# Fitting a helical minibinder to a DeoR-type helix-turn-helix protein

A helical surface that mixes nonpolar and charged side chains poses a chemical problem: a binder must cover the greasy parts without stranding nearby charges away from water. The target here, an HTH deoR-type domain-containing protein from the Patescibacteria group, presents such a surface to a 90-residue minibinder. All structures and binding outcomes below are predictions, with no measurements behind them.

Target sequence: MQEDLDLAKITLDAFHSIVYLSFLVKDSGLRERLIARAKPLLDRPGRSEFERVKMLEQTVACLLDYLELLVYLKSAPLGGLLETQKQVLKLKLIIVSKEKNAHPKKVSKPEEVQIETEKGNDQILDEKIIELVKTRDGCNFKDISGELGGEYSKRTLIRYINKLLARGLIKKKLGLDTRFPSYTVE

Starting binder: MSSEKEKAFKELSEEVYENMDESLDFGKSINPDDEEAIDEVIDFMKEMYFNLIMSLLESMNFEDDSDPLDEFESDLDDIIEEFKALRKKQ

The predicted pose of the binder on its target:
Amino acid sequence: MQEDLDLAKITLDAFHSIVYLSFLVKDSGLRERLIARAKPLLDRPGRSEFERVKMLEQTVACLLDYLELLVYLKSAPLGGLLETQKQVLKLKLIIVSKEKNAHPKKVSKPEEVQIETEKGNDQILDEKIIELVKTRDGCNFKDISGELGGEYSKRTLIRYINKLLARGLIKKKLGLDTRFPSYTVE
Amino acid sequence: MSSEKEKAFKELSEEVYENMDESLDFGKSINPDDEEAIDEVIDFMKEMYFNLIMSLLESMNFEDDSDPLDEFESDLDDIIEEFKALRKKQ
Repeated sequence: MQEDLDLAKITLDAFHSIVYLSFLVKDSGLRERLIARAKPLLDRPGRSEFERVKMLEQTVACLLDYLELLVYLKSAPLGGLLETQKQVLKLKLIIVSKEKNAHPKKVSKPEEVQIETEKGNDQILDEKIIELVKTRDGCNFKDISGELGGEYSKRTLIRYINKLLARGLIKKKLGLDTRFPSYTVE
Repeated sequence: MSSEKEKAFKELSEEVYENMDESLDFGKSINPDDEEAIDEVIDFMKEMYFNLIMSLLESMNFEDDSDPLDEFESDLDDIIEEFKALRKKQ
């Protein structure tokens, strides 16, 4: 709870410094690569806490290596590069602390409330979401929750949308003309 | 929904909004004419902050989460409108 909020805030600080650095990197190719390496900082829906910490650790290691390359190439003002390195290192320190304190299991319960009907329910909800996304141009979360909110909680809808995104069955489109991401079927 | 979880969500969404607003101001001051860089970084921010909020909502198991999500949607809309203004300038 408080520790999860602290991790989220430190991750946001590191991400914020990367956003600032992205404006300072004038070479578009170097900027695109910085952005691509930073995306996994926040893009971890549906993973267990253990897997999320391991992916953050890998992401931070990749970012620190790339930031050293950006320093070597003089790709941005040194002050911005060093500040970003500092924030990513602060994130690394908290990840190391969580790994040392992570015990193999205090995830006492299955995260889902099961379930013998879960298999059928999963397929039915998957199909409903995909059909909504297919048939509605610019379908966003508010559209999905408006249609399915009577049958499913918002948390359930979010969980299934994230699963469909991870499986590649729908795609997220964040247009400059829209308030929130819309979803499409390729 | 516990008031502690609702408070945490509000704090994070307010921080996200402030970060986006500060980043827009910084981008305007550094590269007012570089539409490609501004667009790329704005799209990056929008995608990543939306993923964070969706992930947070999933972990918090809100039963009545219309208010927190509606507040985030409104704040994000303000940022999108500022970004559209940047694009139309150049």

Each trial is compared with the baseline, the best design up to that point.

## Trial 1: F26K, G27I, N31K and M54R

With F26K, G27I, N31K and M54R, predicted affinity increases. Binder I27 rests against target F23, which glycine only grazed, plausibly covering more of the ring. Binder K26 keeps target Y20 but gives up F23 and L24, while binder position 31 loses its hydrogen bonds. The binder shifts, and its position 54 moves from target I158 to the fringe of D43 and P45. All four replacements carry forward, their separate effects unknown.

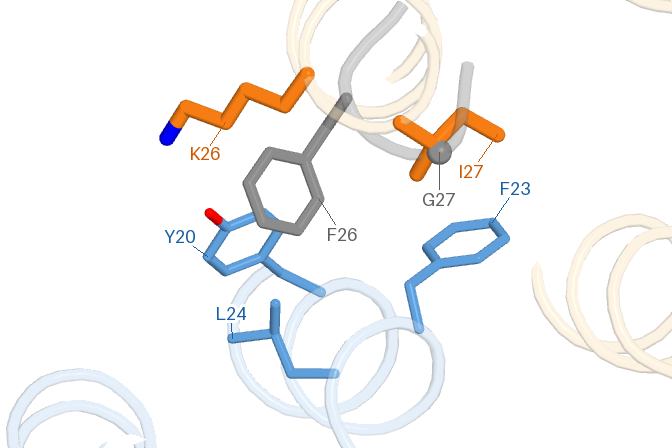
Binder F26K and G27I beside target Y20, F23 and L24, with old side chains gray, new ones orange and target residues blue. The close-ups each come from a single predicted structure, whose polar contacts are dashed; the description keeps to bonds found in a majority of the models.

## Trial 2: E15K, S23A and M60I

Predicted affinity falls sharply with E15K, S23A and M60I, so the baseline stays. The variant cannot be placed reliably, leaving only the old contacts as clues. Binder E15 lies against target K9 and L12, where a lysine might be repelled by K9. Alanine cannot make binder S23's hydrogen bond to target H16, and isoleucine may disturb binder M60's fit against target M1.

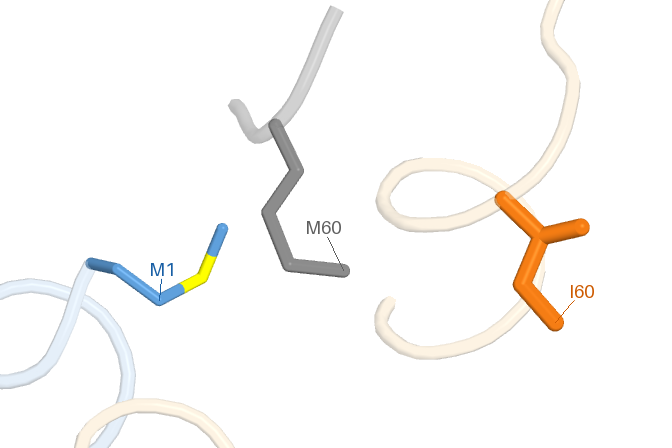
Binder M60I near target M1, with the variant overlaid on the baseline pose.

## Trial 3: E4D, E40M and N51G

Together, E4D, E40M and N51G are expected to hurt binding, and none is kept. Binder M40 removes a negative charge near target E32 and touches R31, E32 and I35, which looks favorable. However, the shorter binder D4 hardly reaches target M1, and binder G51 nearly lets go of target L42. These losses, along with glycine's tendency to loosen helices, may outweigh any benefit.

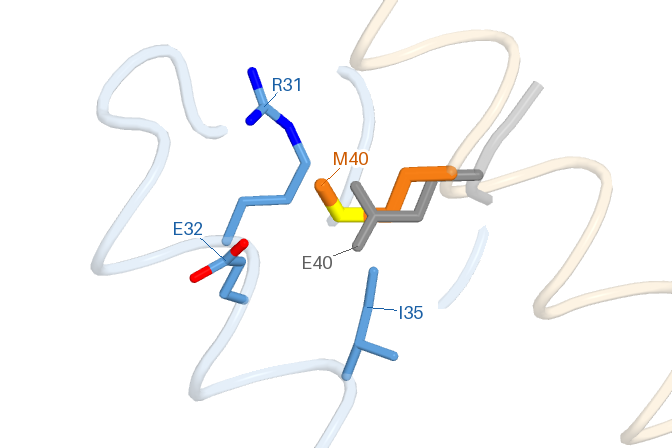
Binder E40M beside target R31, E32 and I35, with the old binder overlaid on the new pose.

## Trial 4: E15N, E40Q and V41F

E15N, E40Q and V41F bring a large decrease in predicted affinity and are dropped. Binder N15 trades contact with target K9 for a hydrogen bond to D13, and binder Q40 loses target I35. Binder F41 meets target V19 and F23, where valine met S22 and F23. The pose changes, and the binder's first helix loses contacts with target M1, L5 and H16. One possible cause is that the new ring is too bulky here.

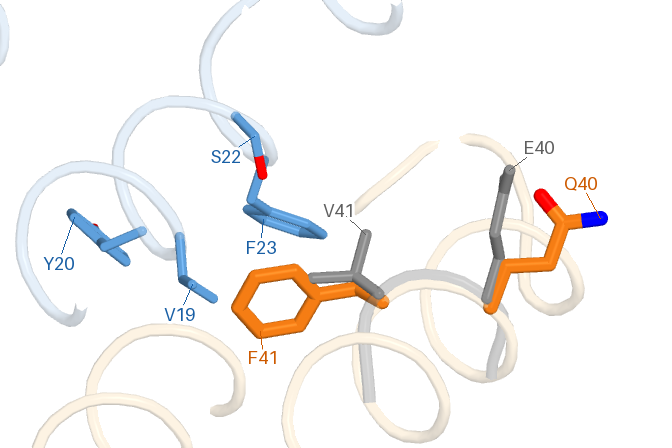
Binder V41F and E40Q with target V19, Y20, S22 and F23, the old binder superposed on the new pose.

## Trial 5: M48L and L56F

The pair M48L and L56F is expected to help binding and joins the baseline. Binder L48 preserves methionine's contacts with target F15 and L42. Binder F56 extends beyond target D4 to L5 and A8, although binder F44 loses target V19. The ring's broader nonpolar coverage is a reasonable explanation, but leucine's lower flexibility at position 48 could also contribute.

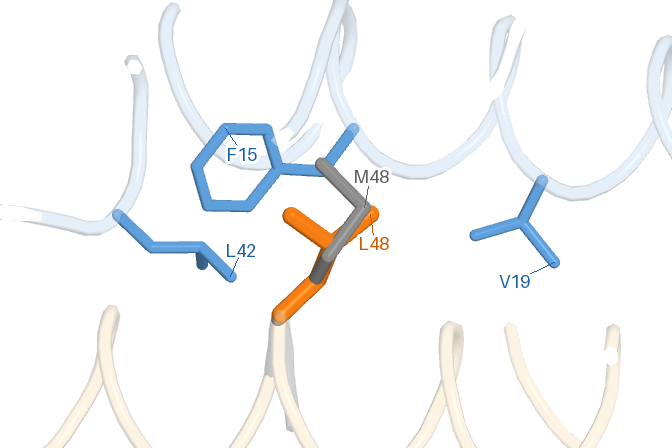
Binder M48L among target F15, V19 and L42, with the old binder overlaid on the new pose.

## Trial 6: F44L and M60Y

After F44L and M60Y, predicted affinity falls steeply, and the baseline stands. No dependable model of this complex emerges. In the baseline, binder F44 spans target I18, I35 and K39, a reach that leucine may lack. Tyrosine may also fit target M1 less easily than the binder's flexible M60 does.

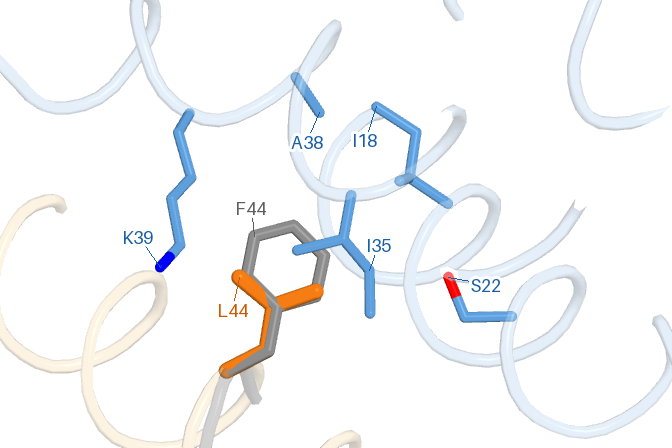
Binder F44L with target I18, S22, I35, A38 and K39, the variant superposed on the baseline pose.

## Trial 7: D78Y and E81I

Predicted affinity is essentially unchanged by D78Y and E81I, which are not retained. Both positions lie on the binder's third helix, and neither holds a steady contact with the target before or after. The added nonpolar surface apparently has nothing to cover.

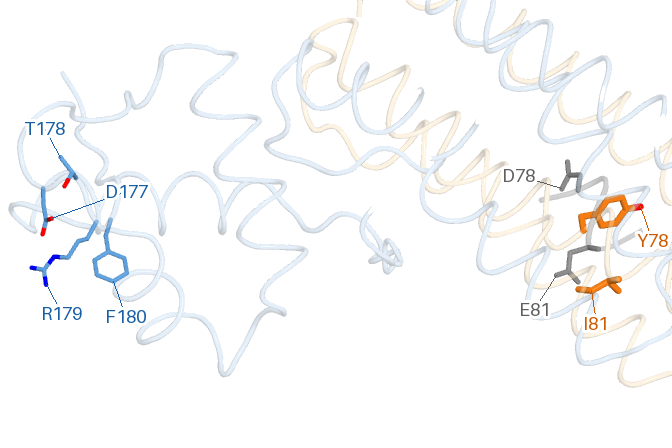
Binder E81I and D78Y, shown with target D177, T178, R179 and F180.

## Trial 8: A8E and L57I

A8E and L57I are expected to hurt binding badly, so both are discarded. The variant's placement is uncertain. Binder A8 sits at the edge of target M1 and L5, where a larger, charged glutamate might crowd nonpolar neighbors. Binder L57 has no lasting target contact, but isoleucine branches close to the backbone and could disturb the second helix.

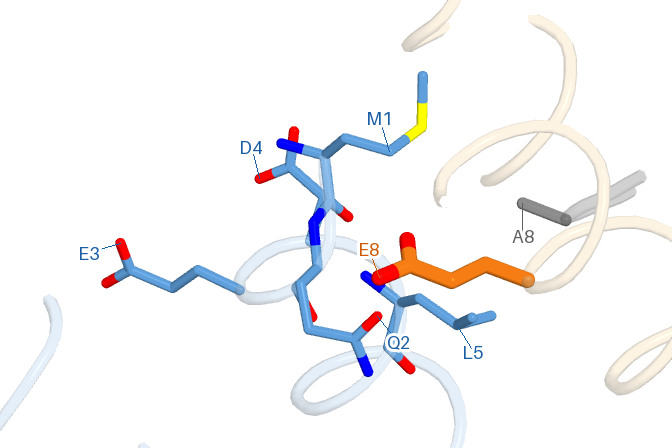
Binder A8E near target M1 through L5, with the variant overlaid on the baseline pose.

## Trial 9: D39F, D43Q, D77R and K88N

Predicted affinity decreases greatly with D39F, D43Q, D77R and K88N, leaving the baseline in place. None of these binder positions engages the target steadily in either design. The pose shifts, adding a salt bridge from binder D34 to target R31 and a contact from binder F44 to target A38. The contacts do not explain this result.

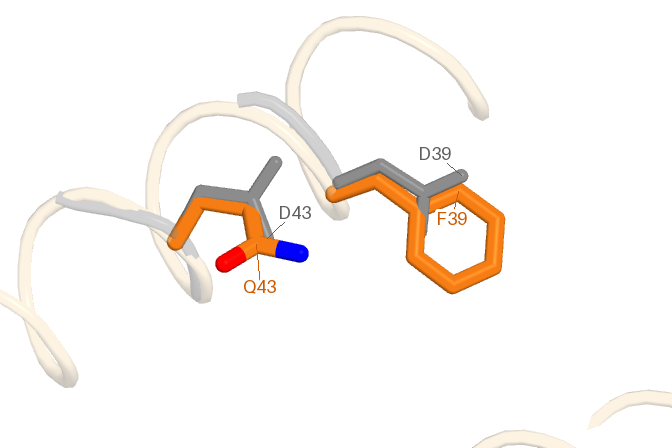
Binder D43Q and D39F, with the old binder overlaid on the new pose and no target residue near enough to draw.

## Trial 10: Y49V and K84Y

Y49V and K84Y produce a steep fall in predicted affinity and are set aside. Binder Y49 covers target L12 and F15, whereas valine only brushes L12. The binder moves, losing other contacts with target F15, S22 and F23. Since binder position 84 makes no steady contact either way, loss of the ring at 49 is the likelier cause.

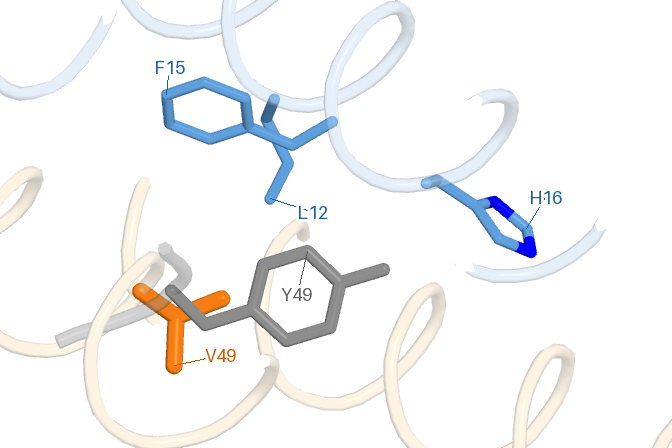
Binder Y49V beside target L12, F15 and H16.

## Trial 11: M45Y and S74Q

With M45Y and S74Q, predicted affinity decreases sharply, and neither is kept. The modelled arrangement is too uncertain to reveal new contacts. In the baseline, binder M45 leans on target V19, while binder S74 has no steady partner on the target. A rigid tyrosine may not fit the space that methionine bends into.

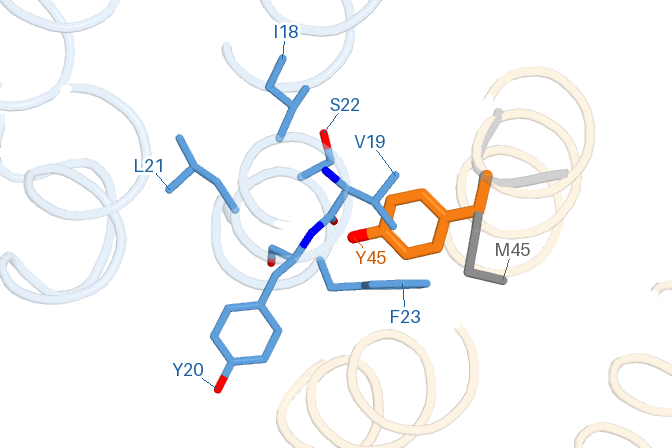
Binder M45Y with target I18 through F23, the variant superposed on the baseline pose.

## Trial 12: S23L, P32M and S59A

Predicted affinity rises with S23L, P32M and S59A, giving a new baseline. Binder L23 settles against target H16, V19 and Y20, where serine only skimmed H16 and Y20. In the binder's loop, M32 reaches target F23 and R31, which proline did not. Binder position 59 remains marginal to target D4. The pose shifts and binder E15 loses its salt bridge to target K9, but the added nonpolar contact plausibly compensates.

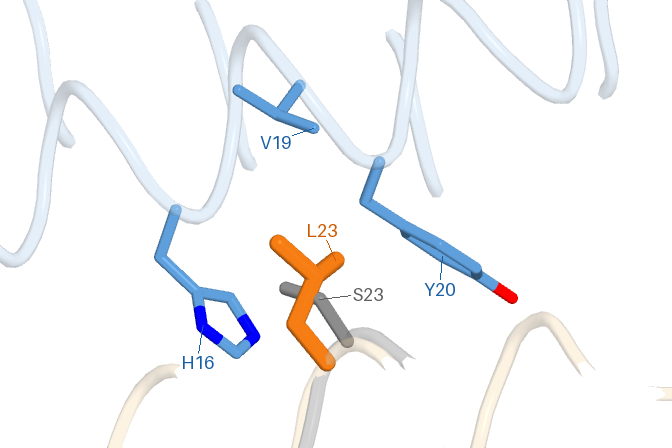
Binder S23L beside target H16, V19 and Y20, with the old binder overlaid on the new pose.

## Trial 13: M32I and I79M

M32I and I79M leave predicted affinity about level, so the baseline holds. Binder I32 retains target F23 but loses R31, and binder position 79 stays out of steady contact. This suggests that reaching target R31 from the loop is dispensable.

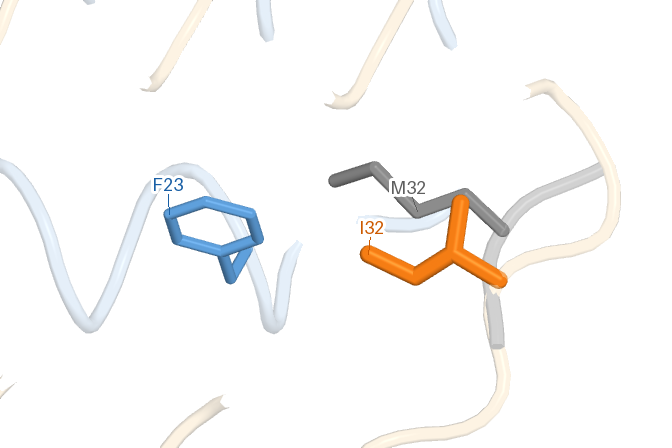
Binder M32I next to target F23, the old binder superposed on the new pose.

## Trial 14: V41L and N51S

V41L and N51S increase predicted affinity, and both carry forward. Binder L41 keeps target S22 and F23 while adding R31 and I35. Leucine may supply reach that valine lacks without phenylalanine's bulk. Binder S51 stays against target L42 and gains a hydrogen bond to the backbone of target D43. Elsewhere, binder E58 gains a salt bridge with target R52 as binder E47 loses one with target K39. Either replacement could account for the improvement.

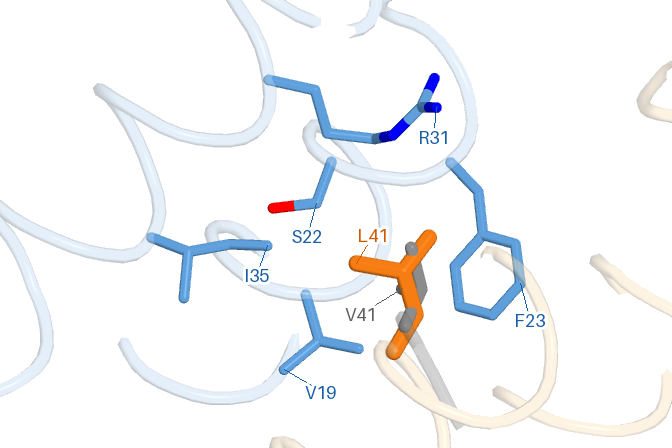
Binder V41L among target V19, S22, F23, R31 and I35.

## Trial 15: L41Q and L48I

L41Q and L48I are expected to hurt binding severely and are not adopted. Binder Q41 hydrogen-bonds to target S22 and still touches F23 and R31, but loses I35. That bond may not repay the cost of taking an amide out of water. Binder I48 keeps target F15 and L42, though its different branching could matter. The pose shifts, and binder S51 loses its hydrogen bond to the target backbone.

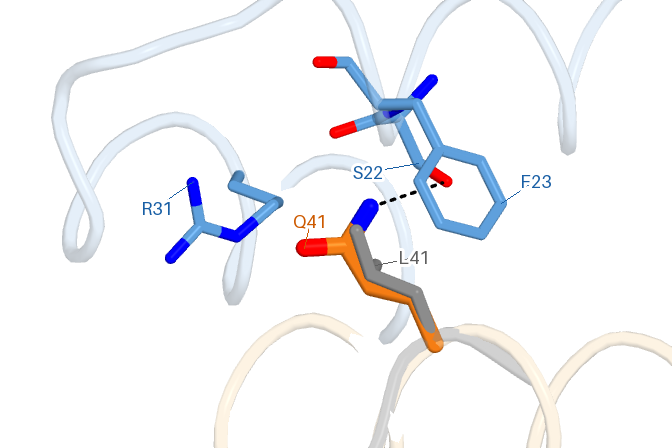
Binder L41Q beside target S22, F23 and R31, with the old binder overlaid on the new pose.

## The resulting design

The best design overall comes from trial 14, with predicted affinity far above that of the start. It carries S23L, F26K, G27I, N31K, P32M, V41L, M48L, N51S, M54R, L56F and S59A.

Final binder: MSSEKEKAFKELSEEVYENMDELLDKIKSIKMDDEEAIDELIDFMKELYFSLIRSFLEAMNFEDDSDPLDEFESDLDDIIEEFKALRKKQ

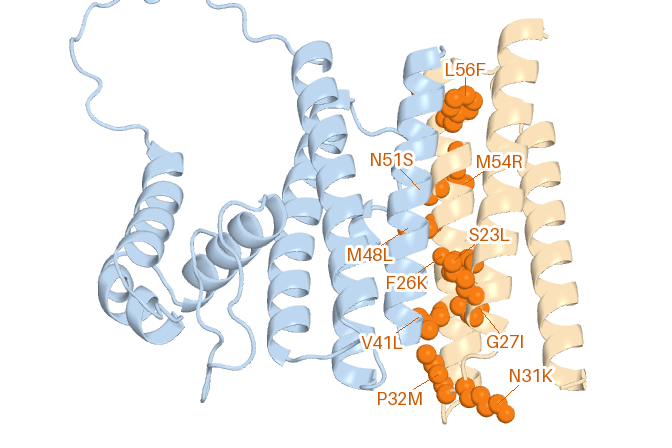
The whole final complex, with the target pale blue, the binder pale orange and side chains that differ from the start as orange spheres.

## What this target wants from a binder

The predictions favor broad nonpolar coverage of the target's N-terminal helices by the binder's first two helices and their connecting loop. Because replacements come in groups, preferences at single positions remain inferences.

Around target V19, Y20 and F23, the favored binder has medium-sized nonpolar side chains: L23, I27, L41 and either methionine or isoleucine at 32. Along its second helix, aromatic F44 meets target I35 and K39, flexible M45 meets target V19, and L48 and aromatic Y49 share target F15. A ring at binder position 56 covers target L5, while the binder's small A8 and flexible M60 accommodate target M1. Polar partners complete the interface: binder E11 and E15 pair with target K9, binder N19 with target H16, and binder S51 with the backbone of target D43.

On the binder, the predictions argue against shrinking the rings at 44 and 49, adding rings at 41, 45 or 60, and placing glutamine at 41, glutamate at 8 or glycine at 51. They also favor keeping the acid at 15, and they caution that replacements outside the interface can still lower predicted affinity.